# Design review: a minibinder against a Prevotella transglycosylase SLT domain protein

The target is a transglycosylase SLT domain-containing protein from Prevotella, and the sequence here may be a single domain of it. The binding site spans helices and loops, where a methionine and a few small nonpolar residues lie among histidines, lysines and arginines.

Target sequence: MRIIRVLTVGILMVLASNSASAETAAKIKNFNWRPVMDAITQVESKGNAKAKNGPHAGILQISHHVVAECNNILKAKGSKRRYTMADRFSPEKSREMFVLFQSKYNKANNTERAIRMWHGGINFSKSKTQQYYNKVKRFLRN

Starting binder, 78 residues: MAKLTKEQLEALAWADDSDLRELEEIARYENGKSREEAKMDWLALFFGGDPDDFPGGREAFKAAMKEALELLKARRRR

Folding the sequences together gives this model.
């Protein structure tokens, strides 16, 4: 079962570069998480938007900790928008929360980190998340 | 003195058995929170509210959530 707890360490400094990094900065800003989310969805729920396993719900098996952290991120940005527990059963809202979570805890848009972190939390163990990572990787496109 | 809004009362009316079961078990998935605090935080997320933005602040929010818990208990005992 996935429970994600928040730490605040940013990776923003990695993005600051000269003009030769303009493509990298644009890639990071516009990164397409959909292939990663589709792969995780297959492992977590096989696409079942009504899946519920203990505290985890929806296609991405989101816990209340992830919902709360997404709301903290929105609040820190000055947004009045908030997610609800019911949004975990919406595929669209679940994907929004995944992307929002990556925007804080995975600023370099690292695919392996996104997958391991989703299972093992922000401070995941590489060894303890290896099986999960291998399962998800089999569904990755490209 | 803050009370649940009409919208929050309507949301409670739509809560199903799965929601109620999750609420009763939520403390098992928390660290460093009392059972009451875990339930309050869950209810805040259920309503989509931010406890800090609730009229009257977090204390008024806690009072409103205690009312929500009582309504849910009464509903189950029917």
């Amino acid at each position: 079962m996935r429970i994600i707890r928040v730490l605040t360490v940013g990776i923003l400094m990695v993005l600051a570069s000269n003009s030769a990094s303009a493509e990298t900065a644009a890639k990071i800003k516009n990164f397409n998480w959909r292939p990663v989310m589709d792969a995780i969805t297959q492992v977590e729920s096989k696409g079942n938007a009504k899946a519920k396993n203990g505290p985890h719900a929806g296609i991405l098996q989101i816990s209340h900790h992830v919902v709360a952290e997404c709301n903290n991120i929105l609040k820190a940005k000055g947004s009045k928008r908030r997610y609800t527990m019911a949004d975990r059963f919406s595929p669209e809202k679940s994907r929004e929360m995944f992307v929002l979570f990556q925007s804080k805890y995975n600023k370099a848009n690292n695919t392996e980190r996104a997958i391991r972190m989703w299972h093992g939390g922000i401070n995941f163990s590489k060894s303890k998340t290896q099986q999960y990572y291998n399962k998800v990787k089999r569904f990755l496109r490209n | 003195m803050a009370k649940l809004t009409k919208e929050q009362l309507e949301a409670l009316a739509w809560a199903d058995d799965s929601d109620l079961r999750e609420l009763e078990e939520i403390a098992r998935y928390e660290n460093g929170k009392s059972r009451e605090e875990a339930k309050m935080d869950w209810l805040a997320l259920f309503f989509g509210g931010d406890p800090d933005d609730f009229p009257g602040g977090r204390e008024a929010f806690k009072a409103a959530m205690k009312e929500a818990l009582e309504l849910l208990k009464a509903r189950r005992r029917r």

All structures and effects described here are computed rather than measured, with each effect drawn from a comparison of predicted interfaces.

In the starting design, the binder's third helix sets Trp42 and Leu45 against target Met85, and Leu45 also reaches target His64, Val67 and Ala68. Ser18 and Glu22, on the binder's second helix, engage target Lys52. An acidic binder loop containing Asp50, Asp52 and Asp53 faces target Lys75, Lys80 and Arg82. Each round makes one replacement in the current lead, meaning the best design up to that point.

## Round 1: E22W

Following E22W, the binder is predicted to hold the target less tightly than the starting design does. Glu22, in the binder's second helix, forms salt bridges with target Lys52 and Arg88. Tryptophan puts a bulky, uncharged ring beside those positive side chains, and the variant cannot be placed on the target with confidence. Lost charge pairing and added bulk are both plausible causes. The starting design remains the current lead.

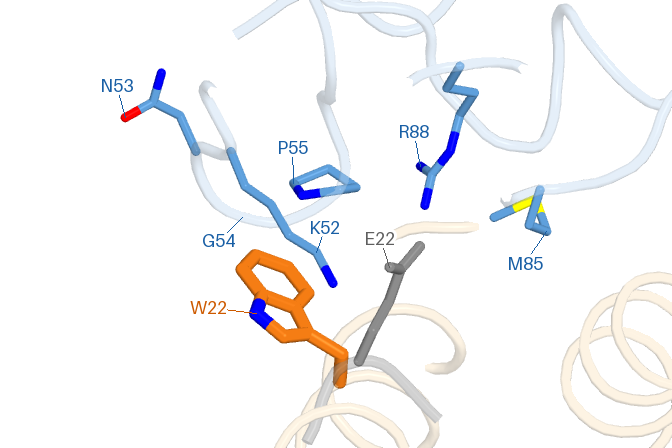
E22W laid onto the earlier design's pose near target Lys52, Pro55, Met85 and Arg88, with the old side chain in gray, the new one in orange and target residues in blue. Throughout, dashed lines are the polar contacts of just the one model drawn; the text counts only contacts that most of the models share.

## Round 2: G48D

Flag on G48D: a predicted loss of affinity. Binder Gly48 sits in the loop after the third helix and only grazes target Arg82 and Thr84. An aspartate might seem a good partner for that arginine, yet the variant has no reliable bound arrangement. Glycine allows backbone turns and close approaches that other residues resist, and this loop may depend on that freedom. Gly48 stays.

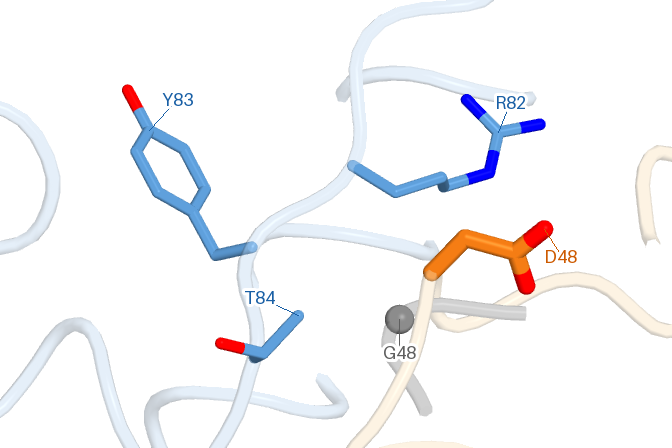
G48D beside target Arg82, Tyr83 and Thr84.

## Round 3: E22Q

Predicted affinity for the E22Q variant goes down. Glutamine is about the size of binder Glu22 and can still hydrogen-bond, but it cannot form salt bridges with target Lys52 and Arg88. The binder's placement again becomes uncertain. Since a close mimic fares poorly along with tryptophan, the missing negative charge is the likelier shared cause, and the glutamate is retained.

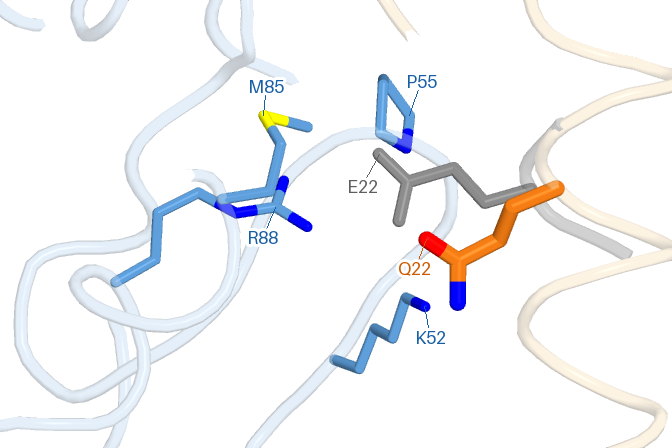
E22Q laid onto the earlier design's pose, with target Lys52, Pro55, Met85 and Arg88.

## Round 4: W42Y

With W42Y, the binder is expected to bind much more tightly. Trp42, in the binder's third helix, rests against target Met85. Tyrosine preserves that contact and also lies against target His64. The smaller ring appears to fit this spot better, meeting both the flexible, nonpolar methionine and the histidine ring. This variant becomes the current lead, and Tyr42 is carried forward.

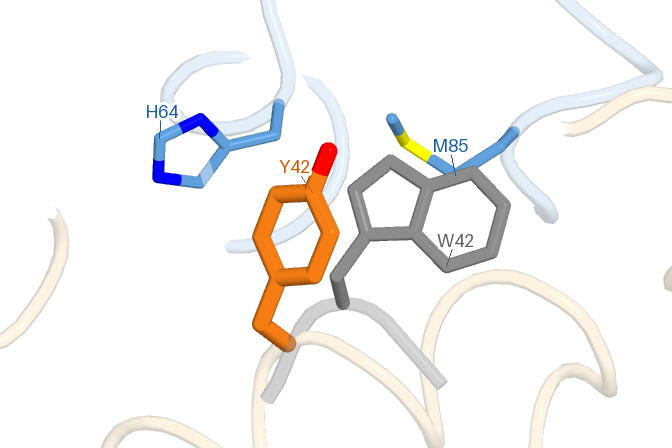
W42Y with target His64 and Met85.

## Round 5: L45E

Flag on L45E: a large drop in modelled affinity. In the current lead, Leu45 of the third helix nestles among target His64, Ala68 and Met85, while its backbone hydrogen-bonds to the backbone of Met85. With glutamate there, no dependable pose emerges. Burying a carboxylate against this largely nonpolar patch would strip it of water with little compensation, which probably explains the loss. The replacement is dropped.

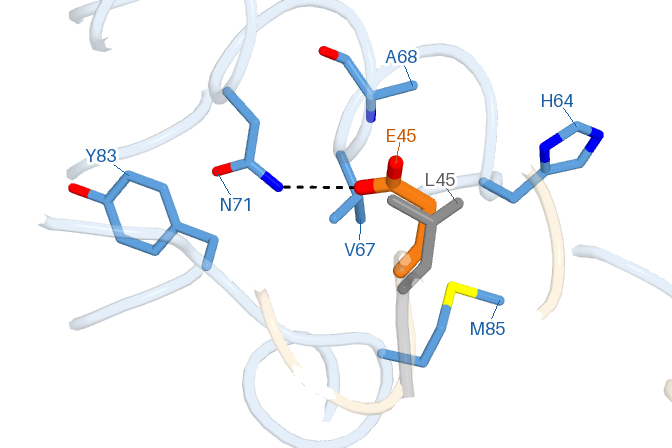
L45E among target His64, Val67, Ala68, Asn71, Tyr83 and Met85.

## Round 6: S18Y

Predicted affinity for the S18Y variant falls sharply. Ser18, in the binder's second helix, hydrogen-bonds to target Lys52 and to the backbone of target Gly54, against which it also sits. Tyrosine lies over target Gly54 and Pro55 but gives up those hydrogen bonds, and binder Tyr42 loses touch with target Met85. The large ring seems to trade close polar contacts for shallow packing while disturbing the fit farther along the interface. Serine is kept.

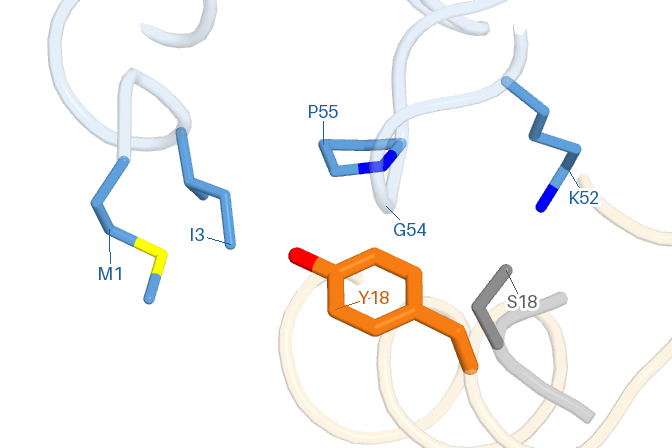
S18Y near target Met1, Ile3, Lys52, Gly54 and Pro55.

## Round 7: F46L

Following F46L, binding is predicted to be far weaker than for the current lead. Phe46, in the binder's third helix, leans on target Met85, and leucine does so too. Elsewhere, binder Asp16 loses its salt bridge to target Lys52, and binder Glu22 leaves target His64 for Arg88. Binder Glu30 gains a hydrogen bond to target His64, and binder Asp53 pairs with target Lys75.

These mixed changes do not clearly explain so large a loss. The broad aromatic ring may cover the methionine, or support the binder's own helix, better than leucine can. Phe46 stays.

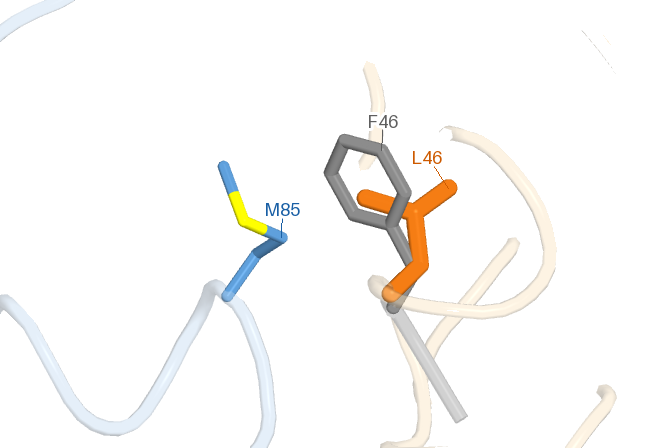
F46L next to target Met85.

## Round 8: W14R

Flag on W14R: a predicted gain in affinity. Trp14, in the binder's first helix, contacts target Ala86 and Phe89, whereas arginine finds no lasting partner on the target. Meanwhile binder Asp16 settles against target Lys52, and binder Glu30 hydrogen-bonds to target His64 as binder Glu22 lets go of it.

The benefit therefore looks indirect. A flexible, water-friendly side chain in place of the bulky indole may let neighbouring parts of the binder seat better, although the contacts do not establish this. The current lead now carries W14R+W42Y.

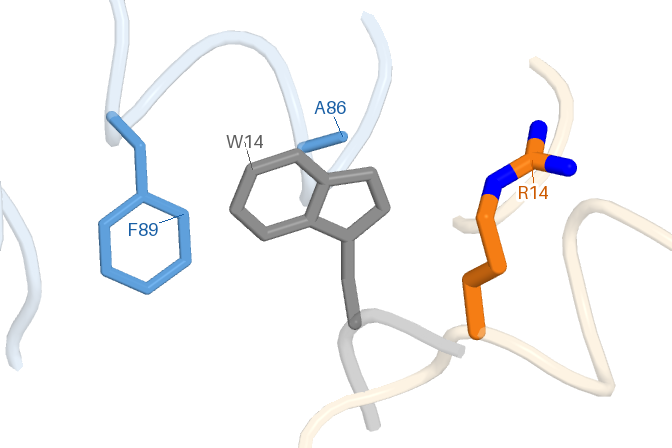
W14R with target Ala86 and Phe89.

## Round 9: L45N

Computed affinity for the L45N variant drops steeply. Asparagine is close to leucine in size and branching, but it presents a polar amide where binder Leu45 offers hydrocarbon to target His64, Ala68 and Met85. The variant has no well-defined position on the target. Taken with L45E, this suggests that the patch disfavors polarity even without a charge. The current lead is unchanged.

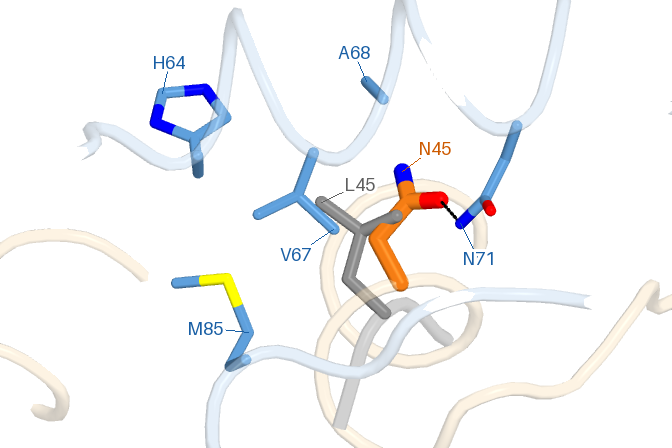
L45N among target His64, Val67, Ala68, Asn71 and Met85.

## Round 10: F46V

After F46V, the binder is expected to grip the target much less tightly. Binder Phe46 sits firmly against target Met85, while the shorter valine only brushes target Thr84 and Met85. Valine also branches close to the backbone, which suits a helix poorly. With leucine disfavored as well, hydrophobic character alone seems insufficient here, and the ring's size or flat shape probably matters. Phenylalanine is retained.

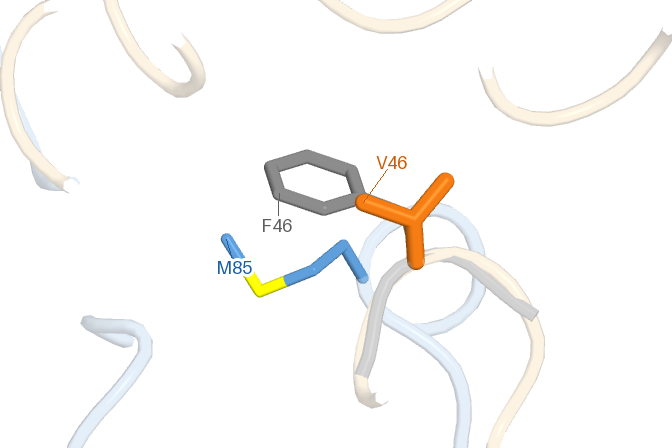
F46V beside target Met85, with the old binder laid onto the new pose.

## Round 11: F47Y

Flag on F47Y: a large predicted loss of affinity. Phe47, in the binder's third helix, makes only glancing contact with target Thr84, as does tyrosine. Binder Ser18 picks up contact with target Gly54, and binder Glu22 replaces Glu30 as the hydrogen-bond partner of target His64. Binder Asp16 no longer rests against target Lys52.

Nothing at the replaced residue itself accounts for the result. One possibility is that the added hydroxyl is poorly accommodated within the binder's own fold. The replacement is not carried forward.

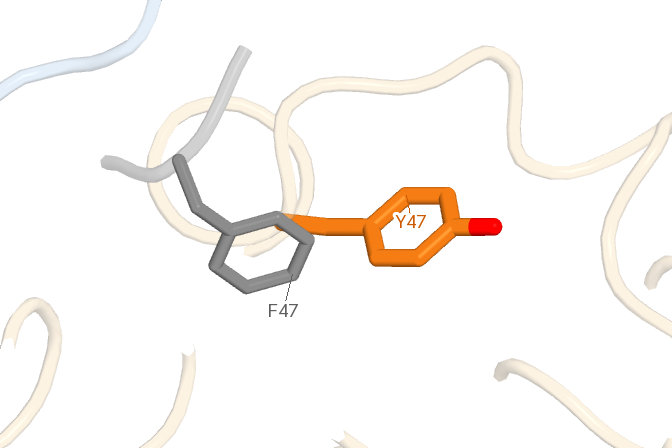
F47Y with the old binder laid onto the new pose and no target residue close enough to draw.

## Round 12: D16L

Predicted affinity for the D16L variant is far lower. Asp16 lies in the loop just before the binder's second helix, against target Lys52. Leucine holds no consistent contact with the target, and the hydrogen bond from binder Ser18 to that lysine disappears. Binder Asp19 also loses its salt bridge with target Arg88, and binder Glu30 its hydrogen bond to target His64. A greasy side chain offers the lysine no charge pairing and may unsettle the polar network around it. Asp16 stays.

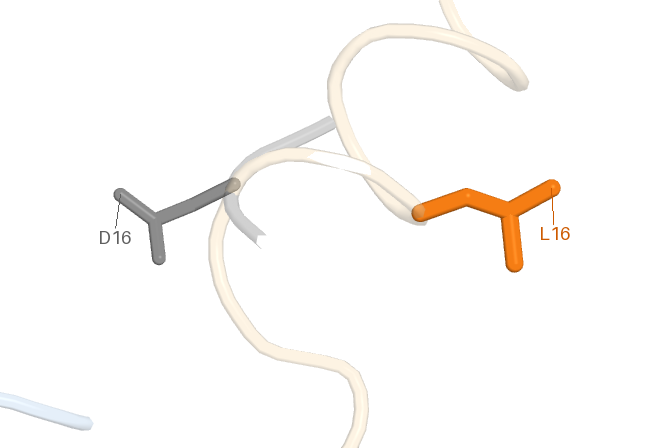
D16L with the old binder laid onto the new pose and no target residue within drawing range.

## Round 13: D16I

Following D16I, the modelled binding is much weaker. Isoleucine, like leucine, fails to maintain the contact that binder Asp16 makes with target Lys52. Binder Ser18 loses its hydrogen bond to the lysine, and binder Asp19 loses its salt bridges to target Lys52 and Arg88. A new pairing of binder Glu22 with target Lys52 evidently does not compensate. The similar results point to nonpolar character, more than a particular shape, as the problem, and the current lead stands.

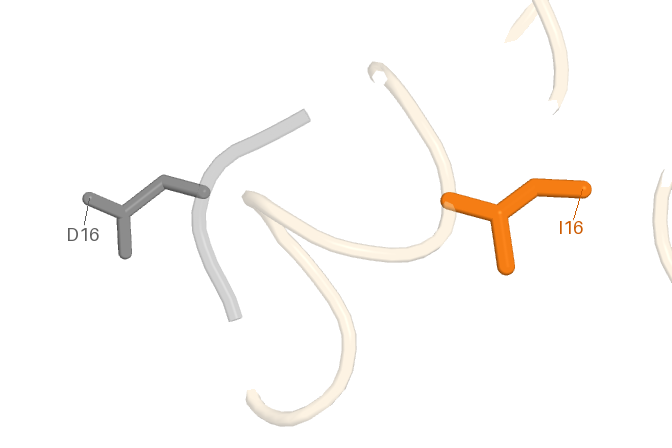
D16I with the old binder laid onto the new pose and no target residue near enough to appear.

## Round 14: G48A

Flag on G48A: a steep fall in computed affinity. Binder Gly48 now skims target Arg82, Tyr83 and Thr84, and alanine stays in light contact with Arg82 and Thr84. Binder Asp53 gains a salt bridge to target Arg82, but across the interface binder Asp16 and Asp19 lose contacts with target Lys52 and Arg88, respectively. Such a cost for an added methyl group suggests that the loop's shape or clearance helps position the whole binder. Glycine is kept.

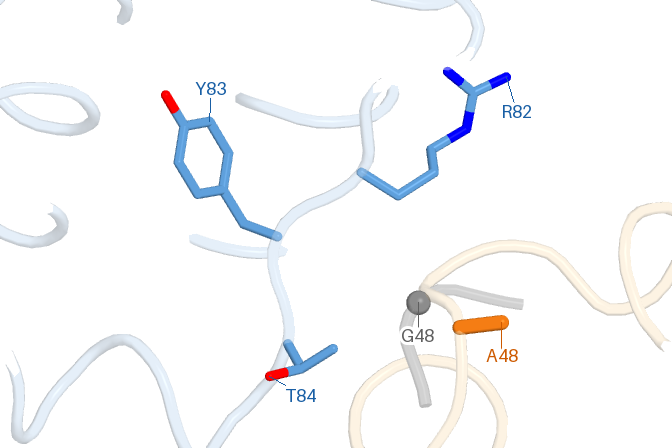
G48A beside target Arg82, Tyr83 and Thr84.

## Round 15: G48N

Predicted affinity for the G48N variant goes down by a wide margin. Asparagine can often stand in for glycine in turns, but here it adds nothing beyond faint contact with target Arg82 and Thr84. Binder Ser18 and Glu22 gain hydrogen bonds to target Gly54 and His64, while binder Asp16 and Glu30 lose contacts with target Lys52 and His64. Charged, nonpolar and polar replacements all fare poorly, so the likely requirement is the absence of a side chain. The current lead keeps Gly48.

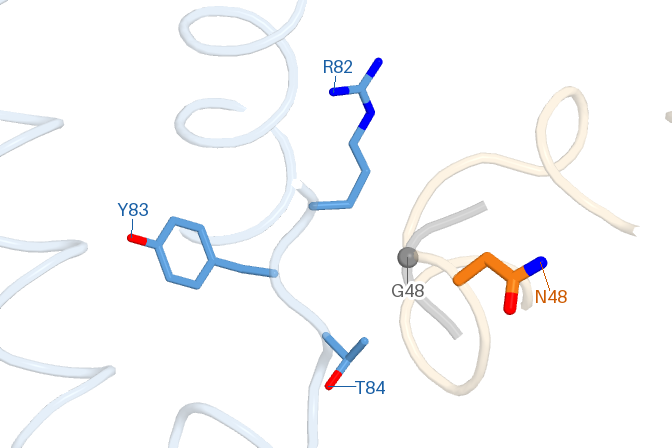
G48N with target Arg82, Tyr83 and Thr84.

## Round 16: D16N

With D16N, the binder is predicted to bind far less tightly. Asparagine keeps the shape and polarity of binder Asp16, but its contact with target Lys52 dwindles to a light touch, with no other change in contacts apparent. The leucine, isoleucine and asparagine variants all remove a negative charge, so attraction to the lysine is the simplest inference for why aspartate is favored. The replacement is set aside.

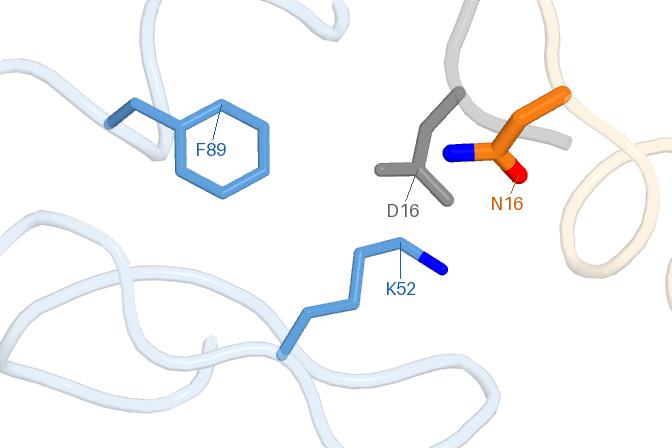
D16N near target Lys52 and Phe89.

## Round 17: Y42F

Flag on Y42F: an expected loss of affinity. Phenylalanine meets target His64 and Met85 just as binder Tyr42 does. Elsewhere, binder Glu22 takes over from Glu30 at target His64, binder Asp52 pairs with target Lys75, and binder Asp16 loses its packing against target Lys52. Only the hydroxyl has been removed, so it appears to contribute, though no hydrogen bond from it to the target is seen. It may help orient the ring or suit a partly exposed position. Tyr42 remains.

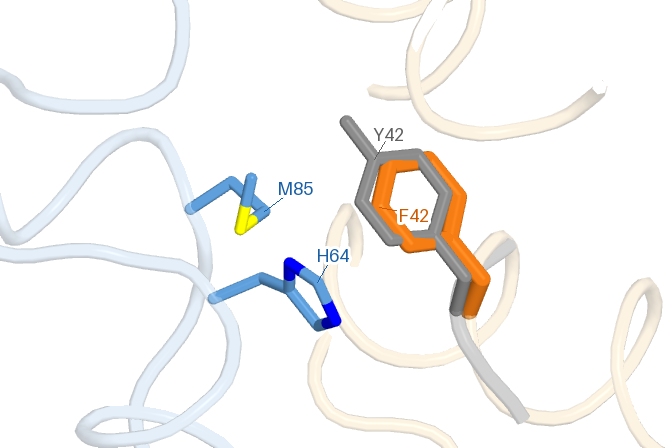
Y42F with target His64 and Met85.

## Round 18: S18A

Modelled affinity for the S18A variant declines. Binder Ser18 hydrogen-bonds to target Lys52, whereas alanine, lacking the hydroxyl, merely grazes target Lys52 and Gly54. The hydrogen bond between binder Glu30 and target His64 also goes. Both alanine and tyrosine give up the bond to the lysine, which suggests that this position needs a hydroxyl held close to the backbone. Serine stays in the current lead.

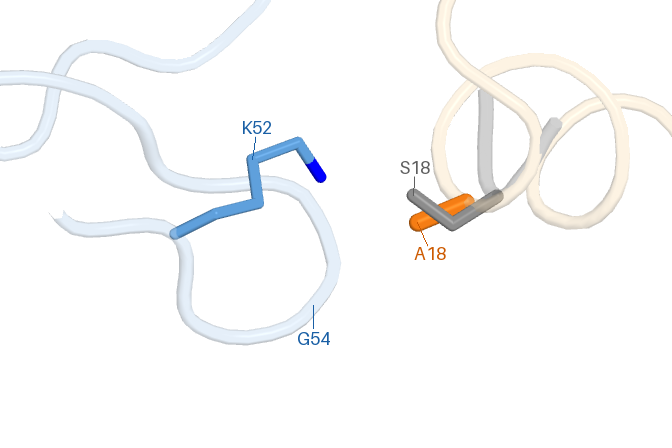
S18A near target Lys52 and Gly54, with the old binder laid onto the new pose.

## Round 19: L45P

Following L45P, binding is expected to be much weaker. Proline removes the reach of binder Leu45 toward target His64, Ala68 and Met85, and the variant yields no trustworthy pose. It also tends to distort helices, which could misalign the backbone hydrogen bond to target Met85. As with glutamate and asparagine, loss of the leucine's nonpolar fit is a likely cause, and the replacement is discarded.

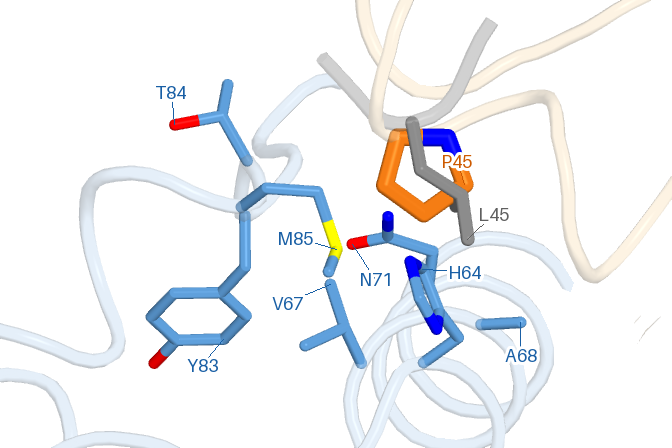
L45P among target His64, Val67, Ala68, Asn71, Tyr83, Thr84 and Met85.

## The resulting design: W14R+W42Y

The best design overall carries W14R+W42Y. It is predicted to bind far better than the starting design, and its interface is modelled with confidence.

Final sequence: MAKLTKEQLEALARADDSDLRELEEIARYENGKSREEAKMDYLALFFGGDPDDFPGGREAFKAAMKEALELLKARRRR

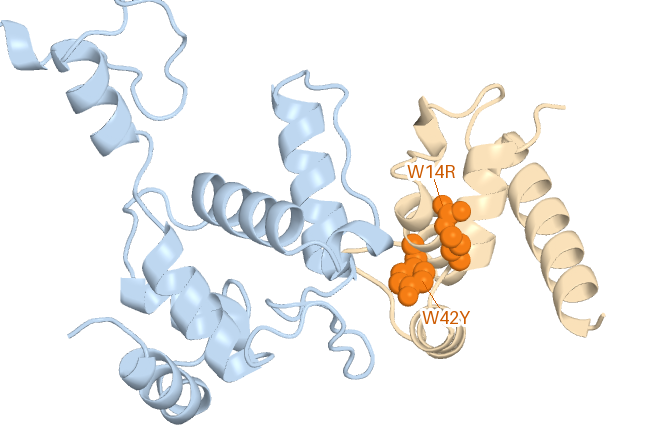
The whole final complex, with the target in pale blue, the binder in pale orange and the side chains changed by W14R+W42Y as orange spheres.

## What this target wants from a binder

The predictions favor a helix that covers target His64, Ala68 and Met85 with closely fitted side chains. On the binder, that means leucine at 45, with its backbone hydrogen bond intact, phenylalanine at 46, and tyrosine at 42 in preference to tryptophan or phenylalanine. Polar residues or proline at 45 and smaller aliphatic residues at 46 are strongly disfavored.

Around that patch, they favor acidic and small polar groups facing the target's positive charges. Binder Asp16 and Ser18 engage target Lys52, and even the conservative changes to asparagine and alanine lower predicted affinity. Binder Asp19 pairs with target Lys52 and Arg88, binder Asp50 pairs with target Lys75, and binder Glu30 hydrogen-bonds to target His64, though no round tests these positions. Glutamate is preferred at binder position 22, but that evidence comes from the starting design, where it forms salt bridges; in the final design it rests against target Pro55.

Binder positions with little direct contact matter too. The predictions favor arginine over tryptophan at 14, and they argue against adding a hydroxyl to Phe47 or giving Gly48 a side chain.